Mutating a minibinder against ribosomal protein eL22

The target is eL22, a protein of the large ribosomal subunit. Its binding site combines a helix rich in basic and aromatic side chains with neighbouring loops and strands.

Target sequence: MGGQKKKQVLKFTLDCTHPVEDGIMDAANFEQFLQERIKVNGKAGNLGGGVVTIERSKSKITVTSEVPFSKRYLKYLTKKYLKKNNLGDWLCVVINQDEEEEEDKD

Starting binder, 74 residues: PSNEELARRFVRTLLEGGIEDEDEIRRLIRRYLPSLLSSYIINFLAYNWRAFRGDPDEYIEIIVYFLENQGDDQ

This is the structural model for those sequences.
């Protein structure tokens, strides 16, 4: 029985389809904002050296985290982005937490 | 006291005490902030205090947001 380790990976999807289709949001710009503003492990802008990843496919942004992270923090950042750019309420971006991809193996 | 006042007192305690240990921060959150926060939120706040220490006003704002948006998610 080699060393077992429990690894919990959190996954969130930010769906910007509606505001992008309405022409009020640039998903690439929003992705860049998240990369620059998410603070993990001591500073913003480096995503904890890879423990948080951000990927975009069209108008959907996927955030994964190997460290404590919350959907509410993503909602907070989304609201700030929308307010900063006069784009209205965070309600135009749908944020879902997906199932974790690793389970307890003990 | 308002959620903002509670958050400011909590963050002031961290700054004045030089507190950076995650377990101690979790205990202080549970002791000084309203007991409405989930364990996920408490863990997030404790883990990331060091990231926010240089901008404590943002950390306070985030705590207030978390306290006032309890019904949204975890």
């Amino acid at each position: 029985m080699g060393g077992q380790k429990k690894k919990q990976v959190l996954k969130f999807t930010l769906d910007c389809t509606h505001p992008v289709e309405d022409g009020i949001m640039d998903a690439a710009n929003f992705e860049q904002f998240l990369q620059e503003r998410i603070k993990v492990n001591g500073k913003a802008g480096n995503l904890g050296g890879g423990v948080v990843t951000i990927e975009r496919s069209k108008s959907k942004i996927t955030v994964t985290s190997e460290v404590p992270f919350s959907k509410r923090y993503l909602k907070y950042l989304t609201k700030k982005y929308l307010k900063k750019n006069n784009l209205g309420d965070w309600l135009c971006v749908v944020i879902n937490q997906d199932e974790e991809e690793e389970e307890d193996k003990d | 006291p308002s959620n903002e006042e509670l958050a400011r007192r909590f963050v002031r305690t961290l700054l004045e005490g030089g507190i950076e240990d995650e377990d101690e921060i979790r205990r202080l959150i549970r002791r000084y902030l309203p007991s409405l926060l989930s364990s996920y939120i408490i863990n997030f706040l404790a883990y990331n205090w060091r990231a926010f220490r240089g901008d404590p006003d943002e950390y306070i704002e985030i705590i207030v947001y978390f306290l006032e948006n309890q019904g949204d998610d975890q």

The target helix presents Arg72, Tyr73, Lys75, Tyr76 and Lys80, while the loops contribute Lys39 to Gly42 and Val67 to Ser70. The binder meets them mainly with its third and fourth helices and its C-terminal tail. Every structure and outcome here is a computed prediction, and none is an experimental measurement. Each step makes one mutation in the parent sequence, meaning the best design so far.

1. The p.Ala51Ser variant is predicted to associate with the target more readily than the parent sequence. In binder helix 3, Ala51 rests against target Lys39 and Gly42. Serine keeps those contacts and adds hydrogen bonds to the target backbone at Asn41 and Gly42, probably because its small hydroxyl fits close to the loop. Binder Tyr47 also gains a hydrogen bond to target Asn41, while binder Asn69 loses its backbone bond to target Arg72. The mutation is carried forward.

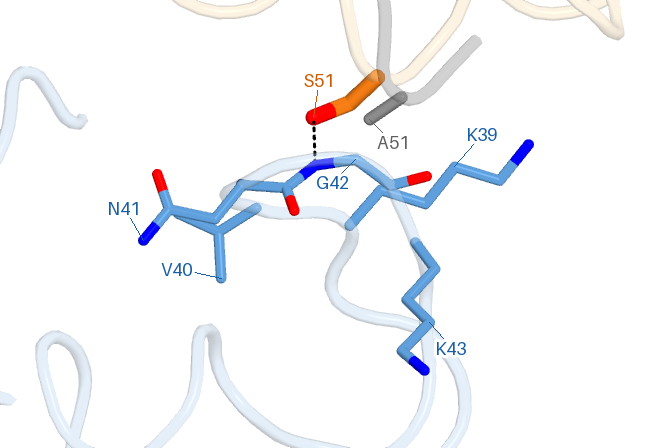
The p.Ala51Ser site beside target Lys39 to Lys43, with the old side chain in gray, the new one in orange and target residues in blue. In every panel, a dashed line is a polar contact in that particular model; a bond that most other predictions lack is treated as absent in the text.

2. Here's what p.Asp73Trp does to this binder: it sharply lowers predicted affinity. Asp73, in the binder's tail, lies against target Lys71 and Arg72, forming a salt bridge with the arginine and a hydrogen bond to its backbone. Tryptophan makes no lasting contact, which suggests that bulk cannot replace a negative charge at this basic patch. Asp73 stays.

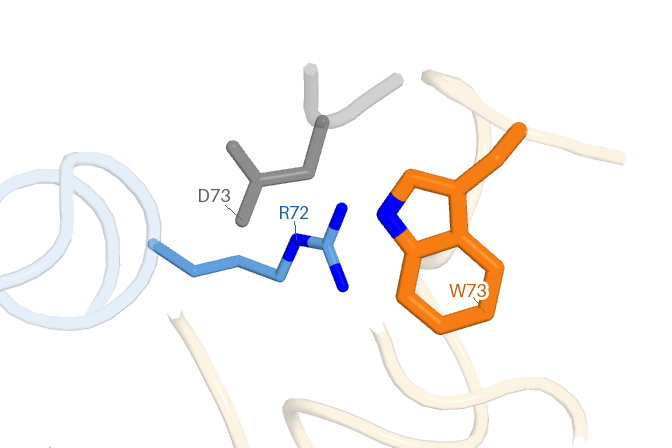
The p.Asp73Trp site near target Arg72, with the old binder overlaid on the new pose.

3. Versus the parent sequence, the p.Phe52Tyr variant is predicted to be the weaker binder. Phe52 in binder helix 3 sits against target Lys39 and Tyr73. Tyrosine keeps the lysine contact but trades packing against Tyr73 for a hydrogen bond, and neighbouring binder Ser51 stops packing against target Gly42. The plain ring seems to fit better, and it is retained.

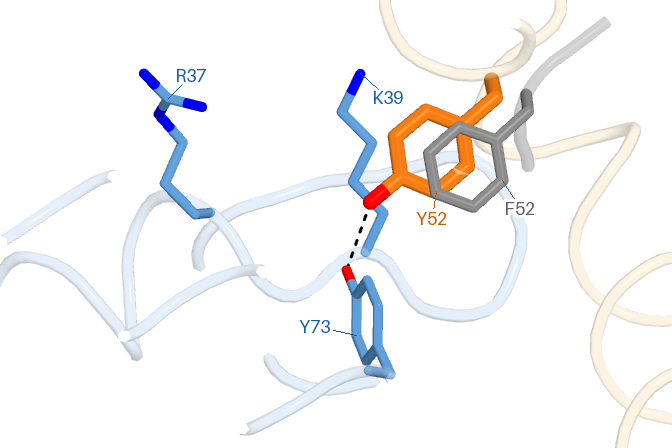
The p.Phe52Tyr site with target Arg37, Lys39 and Tyr73.

4. With p.Asp72Leu, the binder is expected to associate less readily than the parent sequence. This tail residue keeps its backbone hydrogen bond to target Lys75, and leucine also reaches target Trp90. However, binder Asp73 no longer packs against target Arg72. Removing an acid beside a basic surface may cost more than the hydrophobic contact returns, and the mutation is dropped.

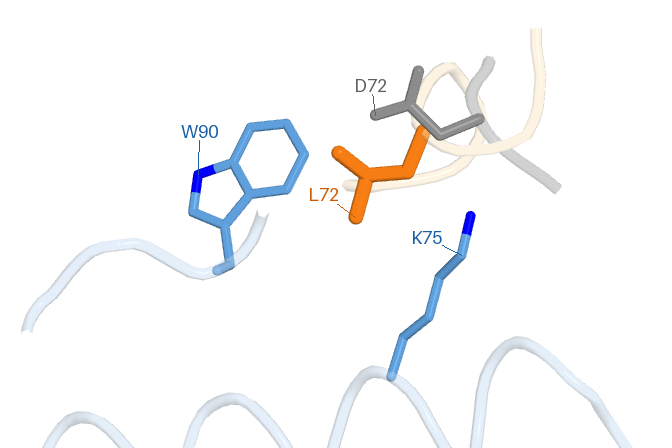
The p.Asp72Leu site with target Lys75 and Trp90.

5. What p.Arg50Ile does is lower the modelled affinity. Both side chains, on binder helix 3, only graze target Gly42, so the contacts do not explain the loss. The binder keeps Arg50.

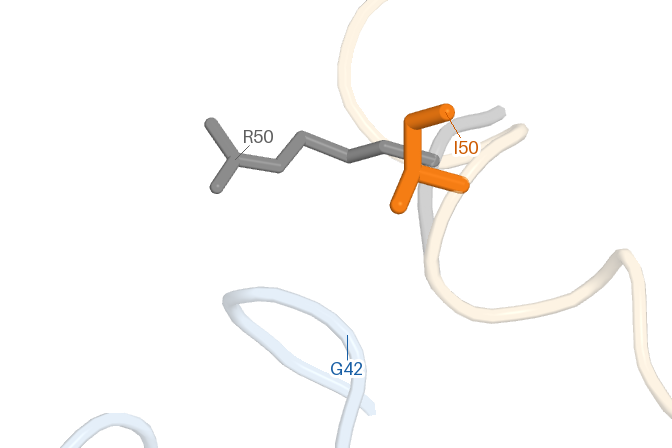
The p.Arg50Ile site near target Gly42.

6. Against the parent sequence, the p.Phe44His variant is predicted to bind about equally well. Phe44 in binder helix 3 covers target Phe69, Ser70 and Tyr73. Histidine keeps these contacts, reaches target Pro68 and hydrogen-bonds to the side chain and backbone of Ser70. The cost of taking a more polar ring out of water may cancel those gains. Phe44 remains.

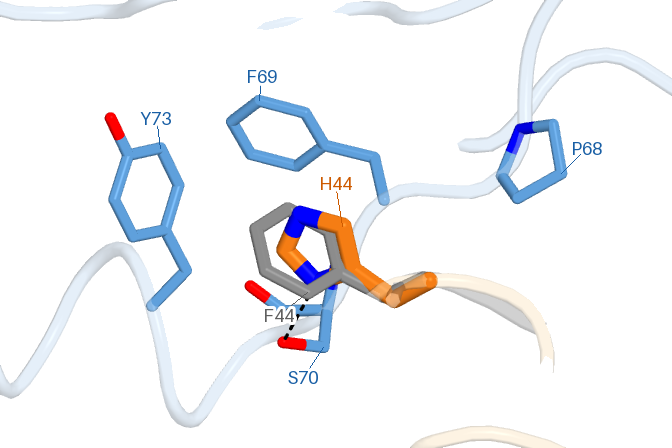
The p.Phe44His site with target Pro68, Phe69, Ser70 and Tyr73.

7. The p.Asn69Val variant is computed to associate about as readily as the parent sequence. Either residue at this binder loop position only brushes target Arg72, so the side chain probably contributes little. The mutation is not kept.

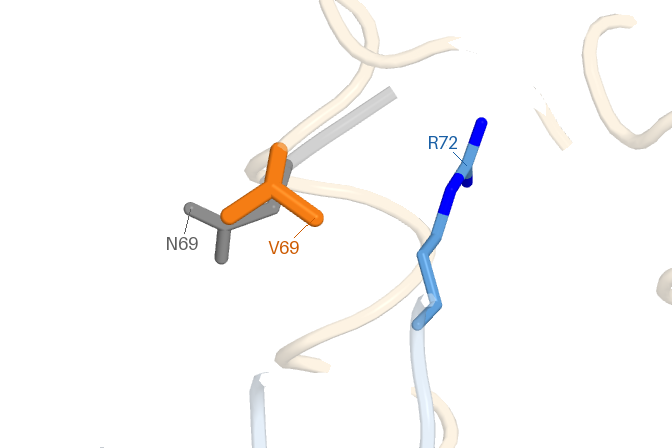
The p.Asn69Val site near target Arg72.

8. Here's what p.Ile41Asp does: it raises predicted affinity. Ile41 in binder helix 3 simply leans on target Arg72. Aspartate preserves that contact and adds a salt bridge to the arginine and a hydrogen bond to target Ser70, so a carboxylate appears to suit this polar, positive spot. Elsewhere, binder Tyr40, Tyr65 and Phe66 gain packing against target Leu10, Lys79 and Ser70, respectively, while binder Phe66, Gln70 and Asp73 give up some contact with target Arg72. Asp41 joins Ser51 in the parent sequence.

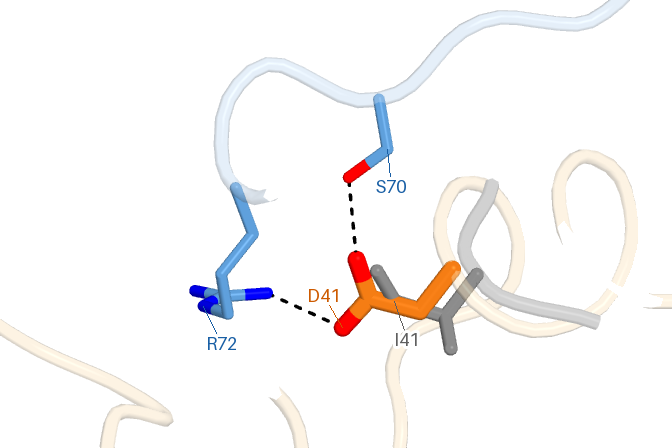
The p.Ile41Asp site with target Ser70 and Arg72.

9. Versus this new parent sequence, the p.Ser39Lys variant is predicted to be about as good a binder. Although the position belongs to binder helix 3, neither side chain holds a contact with the target, which probably explains why the added charge matters little. Ser39 stays.

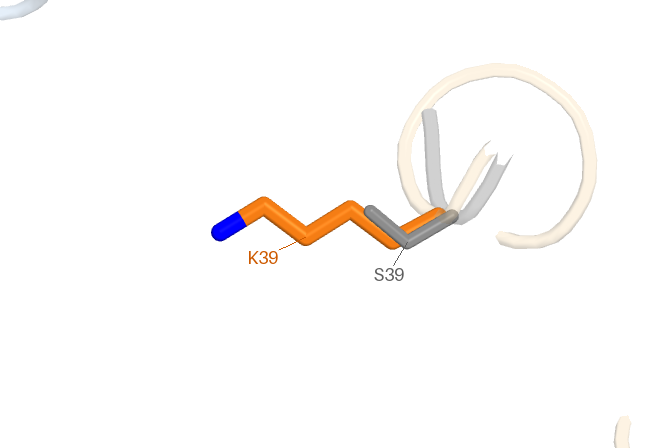
The p.Ser39Lys site, with no target residue close enough to show.

10. The binder carrying p.Glu20Ile is expected to associate about as readily as the parent sequence. This binder loop lies away from the interface, and neither the acid nor its hydrophobic replacement engages the target. The mutation is left behind.

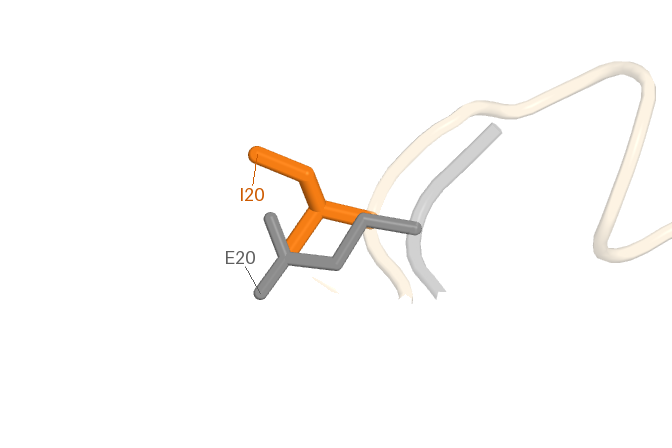
The p.Glu20Ile site, with no target residue near enough to draw.

11. As for p.Gly71Asp, it leaves predicted affinity essentially unchanged. Neither residue at this tail position makes a stable target contact, although adjacent binder Asp72 gains a backbone hydrogen bond to target Lys75. Extra negative charge apparently offers little without a partner, and the binder keeps Gly71.

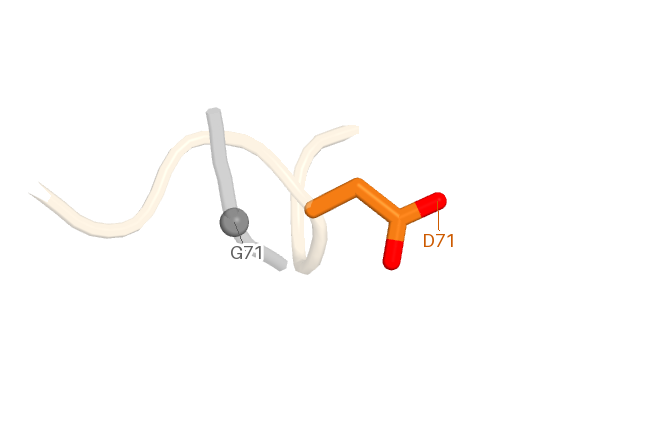
The p.Gly71Asp site, with no target residue within drawing range.

12. Compared with the parent sequence, the p.Ile62Trp variant is modelled as a roughly equal binder. Both side chains, on binder helix 4, nestle against target Tyr73 and Tyr76. With tryptophan, the binder gains contacts around target Asn41, but its Ser51 loses the hydrogen bond to target Gly42, and its Phe52 and Tyr65 lose packing against target Tyr73 and Arg72, respectively. The larger ring seems only to redistribute contacts, and Ile62 stays.

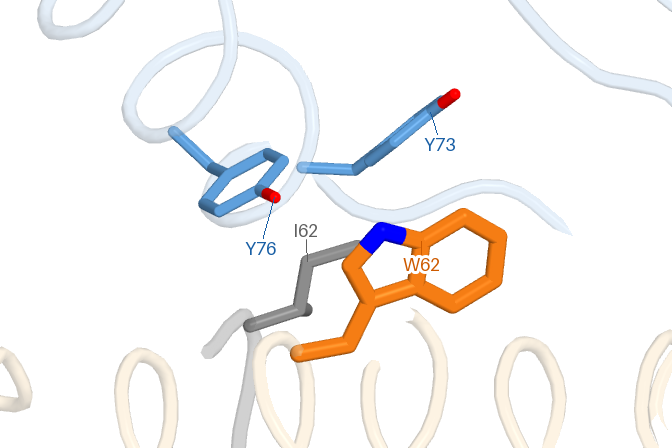
The p.Ile62Trp site with target Tyr73 and Tyr76.

13. The p.Phe66Trp variant is predicted to associate less readily than the parent sequence. Phe66 in binder helix 4 presses against target Ser70, Arg72 and Tyr73. Tryptophan retains these contacts and adds hydrogen bonding with the arginine, but binder Tyr65 loses its packing there. The bigger ring may disturb its neighbour's fit. Phe66 is retained.

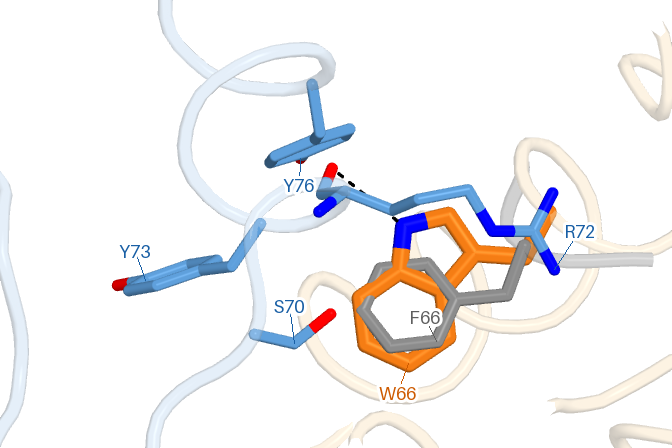
The p.Phe66Trp site with target Ser70, Arg72, Tyr73 and Tyr76.

14. Here's what p.Ser51Tyr does to the binder: it lowers computed affinity. Tyrosine spreads across target Lys39, Val40 and Gly42, but forfeits serine's hydrogen bonds to the loop backbone. The bond between binder Tyr47 and target Asn41 also disappears. Together with step 1, this suggests that the position rewards a hydroxyl on a short side chain, which neither alanine nor tyrosine offers. Ser51 stays.

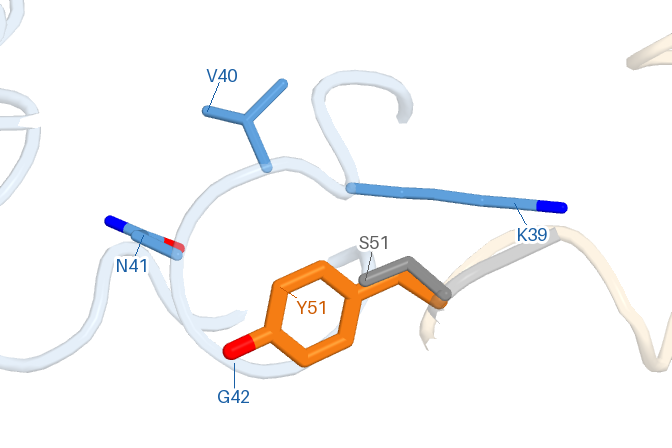
The p.Ser51Tyr site with target Lys39, Val40, Asn41 and Gly42.

15. Versus the parent sequence, the p.Tyr40Asp variant is expected to bind about equally well. Tyr40 in binder helix 3 lies against target Leu10 and Gln97, whereas aspartate hydrogen-bonds to the glutamine. With minor contact gains at binder Ser51 and Asp72, the exchange looks roughly even, and it is not carried forward.

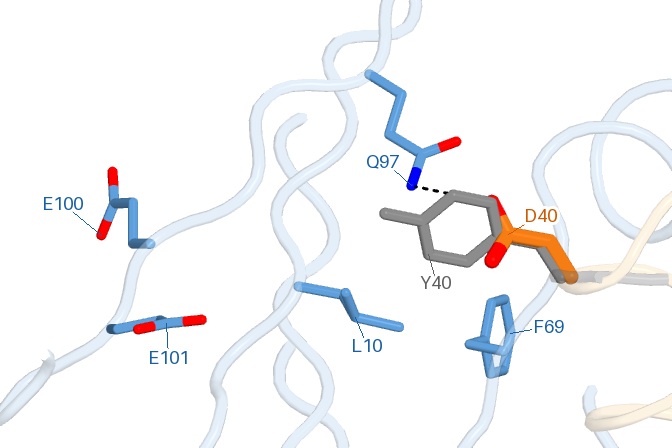
The p.Tyr40Asp site with target Leu10, Phe69, Gln97, Glu100 and Glu101.

16. With p.Glu61Leu, the binder is predicted to associate about as readily as the parent sequence. Glu61 in binder helix 4 packs against and hydrogen-bonds to target Tyr76, and forms a salt bridge with target Lys80. Leucine only skims the tyrosine, but binder Glu58 takes over the bridge to Lys80, which may compensate. Glu61 remains.

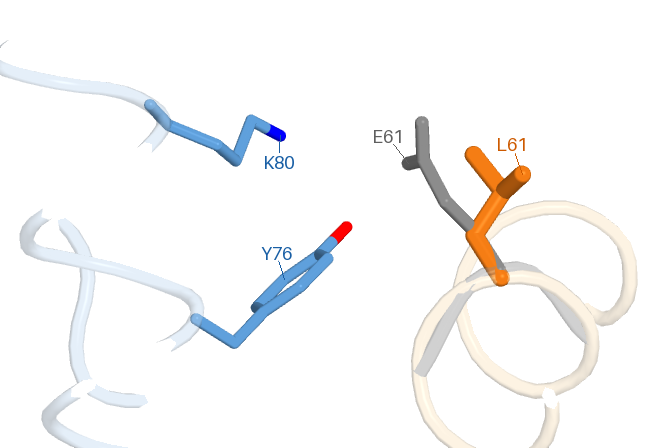
The p.Glu61Leu site with target Tyr76 and Lys80.

The best design overall carries p.Ile41Asp and p.Ala51Ser. It is predicted to bind far better than the starting design, and its interface is modelled with confidence.

Final sequence: PSNEELARRFVRTLLEGGIEDEDEIRRLIRRYLPSLLSSYDINFLAYNWRSFRGDPDEYIEIIVYFLENQGDDQ

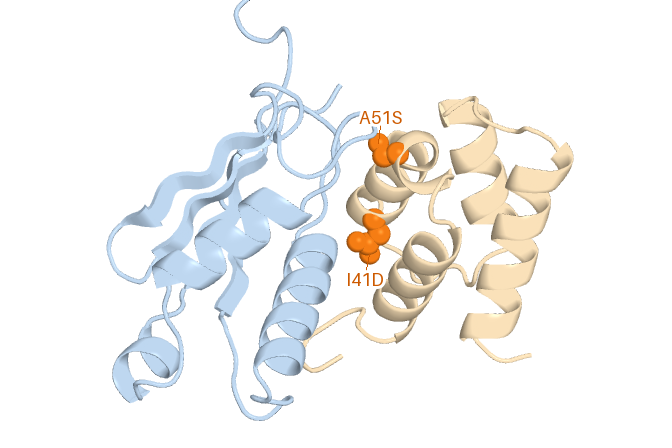
The final complex, with the target in pale blue, the binder in pale orange and the side chains from p.Ile41Asp and p.Ala51Ser as orange spheres.

So what does eL22 want from a binder? The predictions favor short polar side chains with specific partners: an aspartate at binder position 41 for target Ser70 and Arg72, and a serine at binder position 51 for the backbone of target Asn41 and Gly42. Around these, binder Phe44, Tyr47, Phe52, Ile62, Tyr65 and Phe66 supply the packing. Phenylalanine is preferred over the alternatives tried at 52 and 66, while 44 tolerates histidine and 62 tolerates tryptophan.

The predictions also favor keeping acids near the target's basic residues. In the final model, binder Asp55 and Glu58 pair with target Lys39, and binder Asp72 with target Lys75, although binder Glu61 appears replaceable. Binder Asp73 matters greatly when tested, but that is before Asp41 arrives, and it is not among the final contacts. The changes to avoid, on these predictions, are hydrophobic replacements for the tail acids, larger aromatics at binder positions 51, 52 and 66, and isoleucine at 50.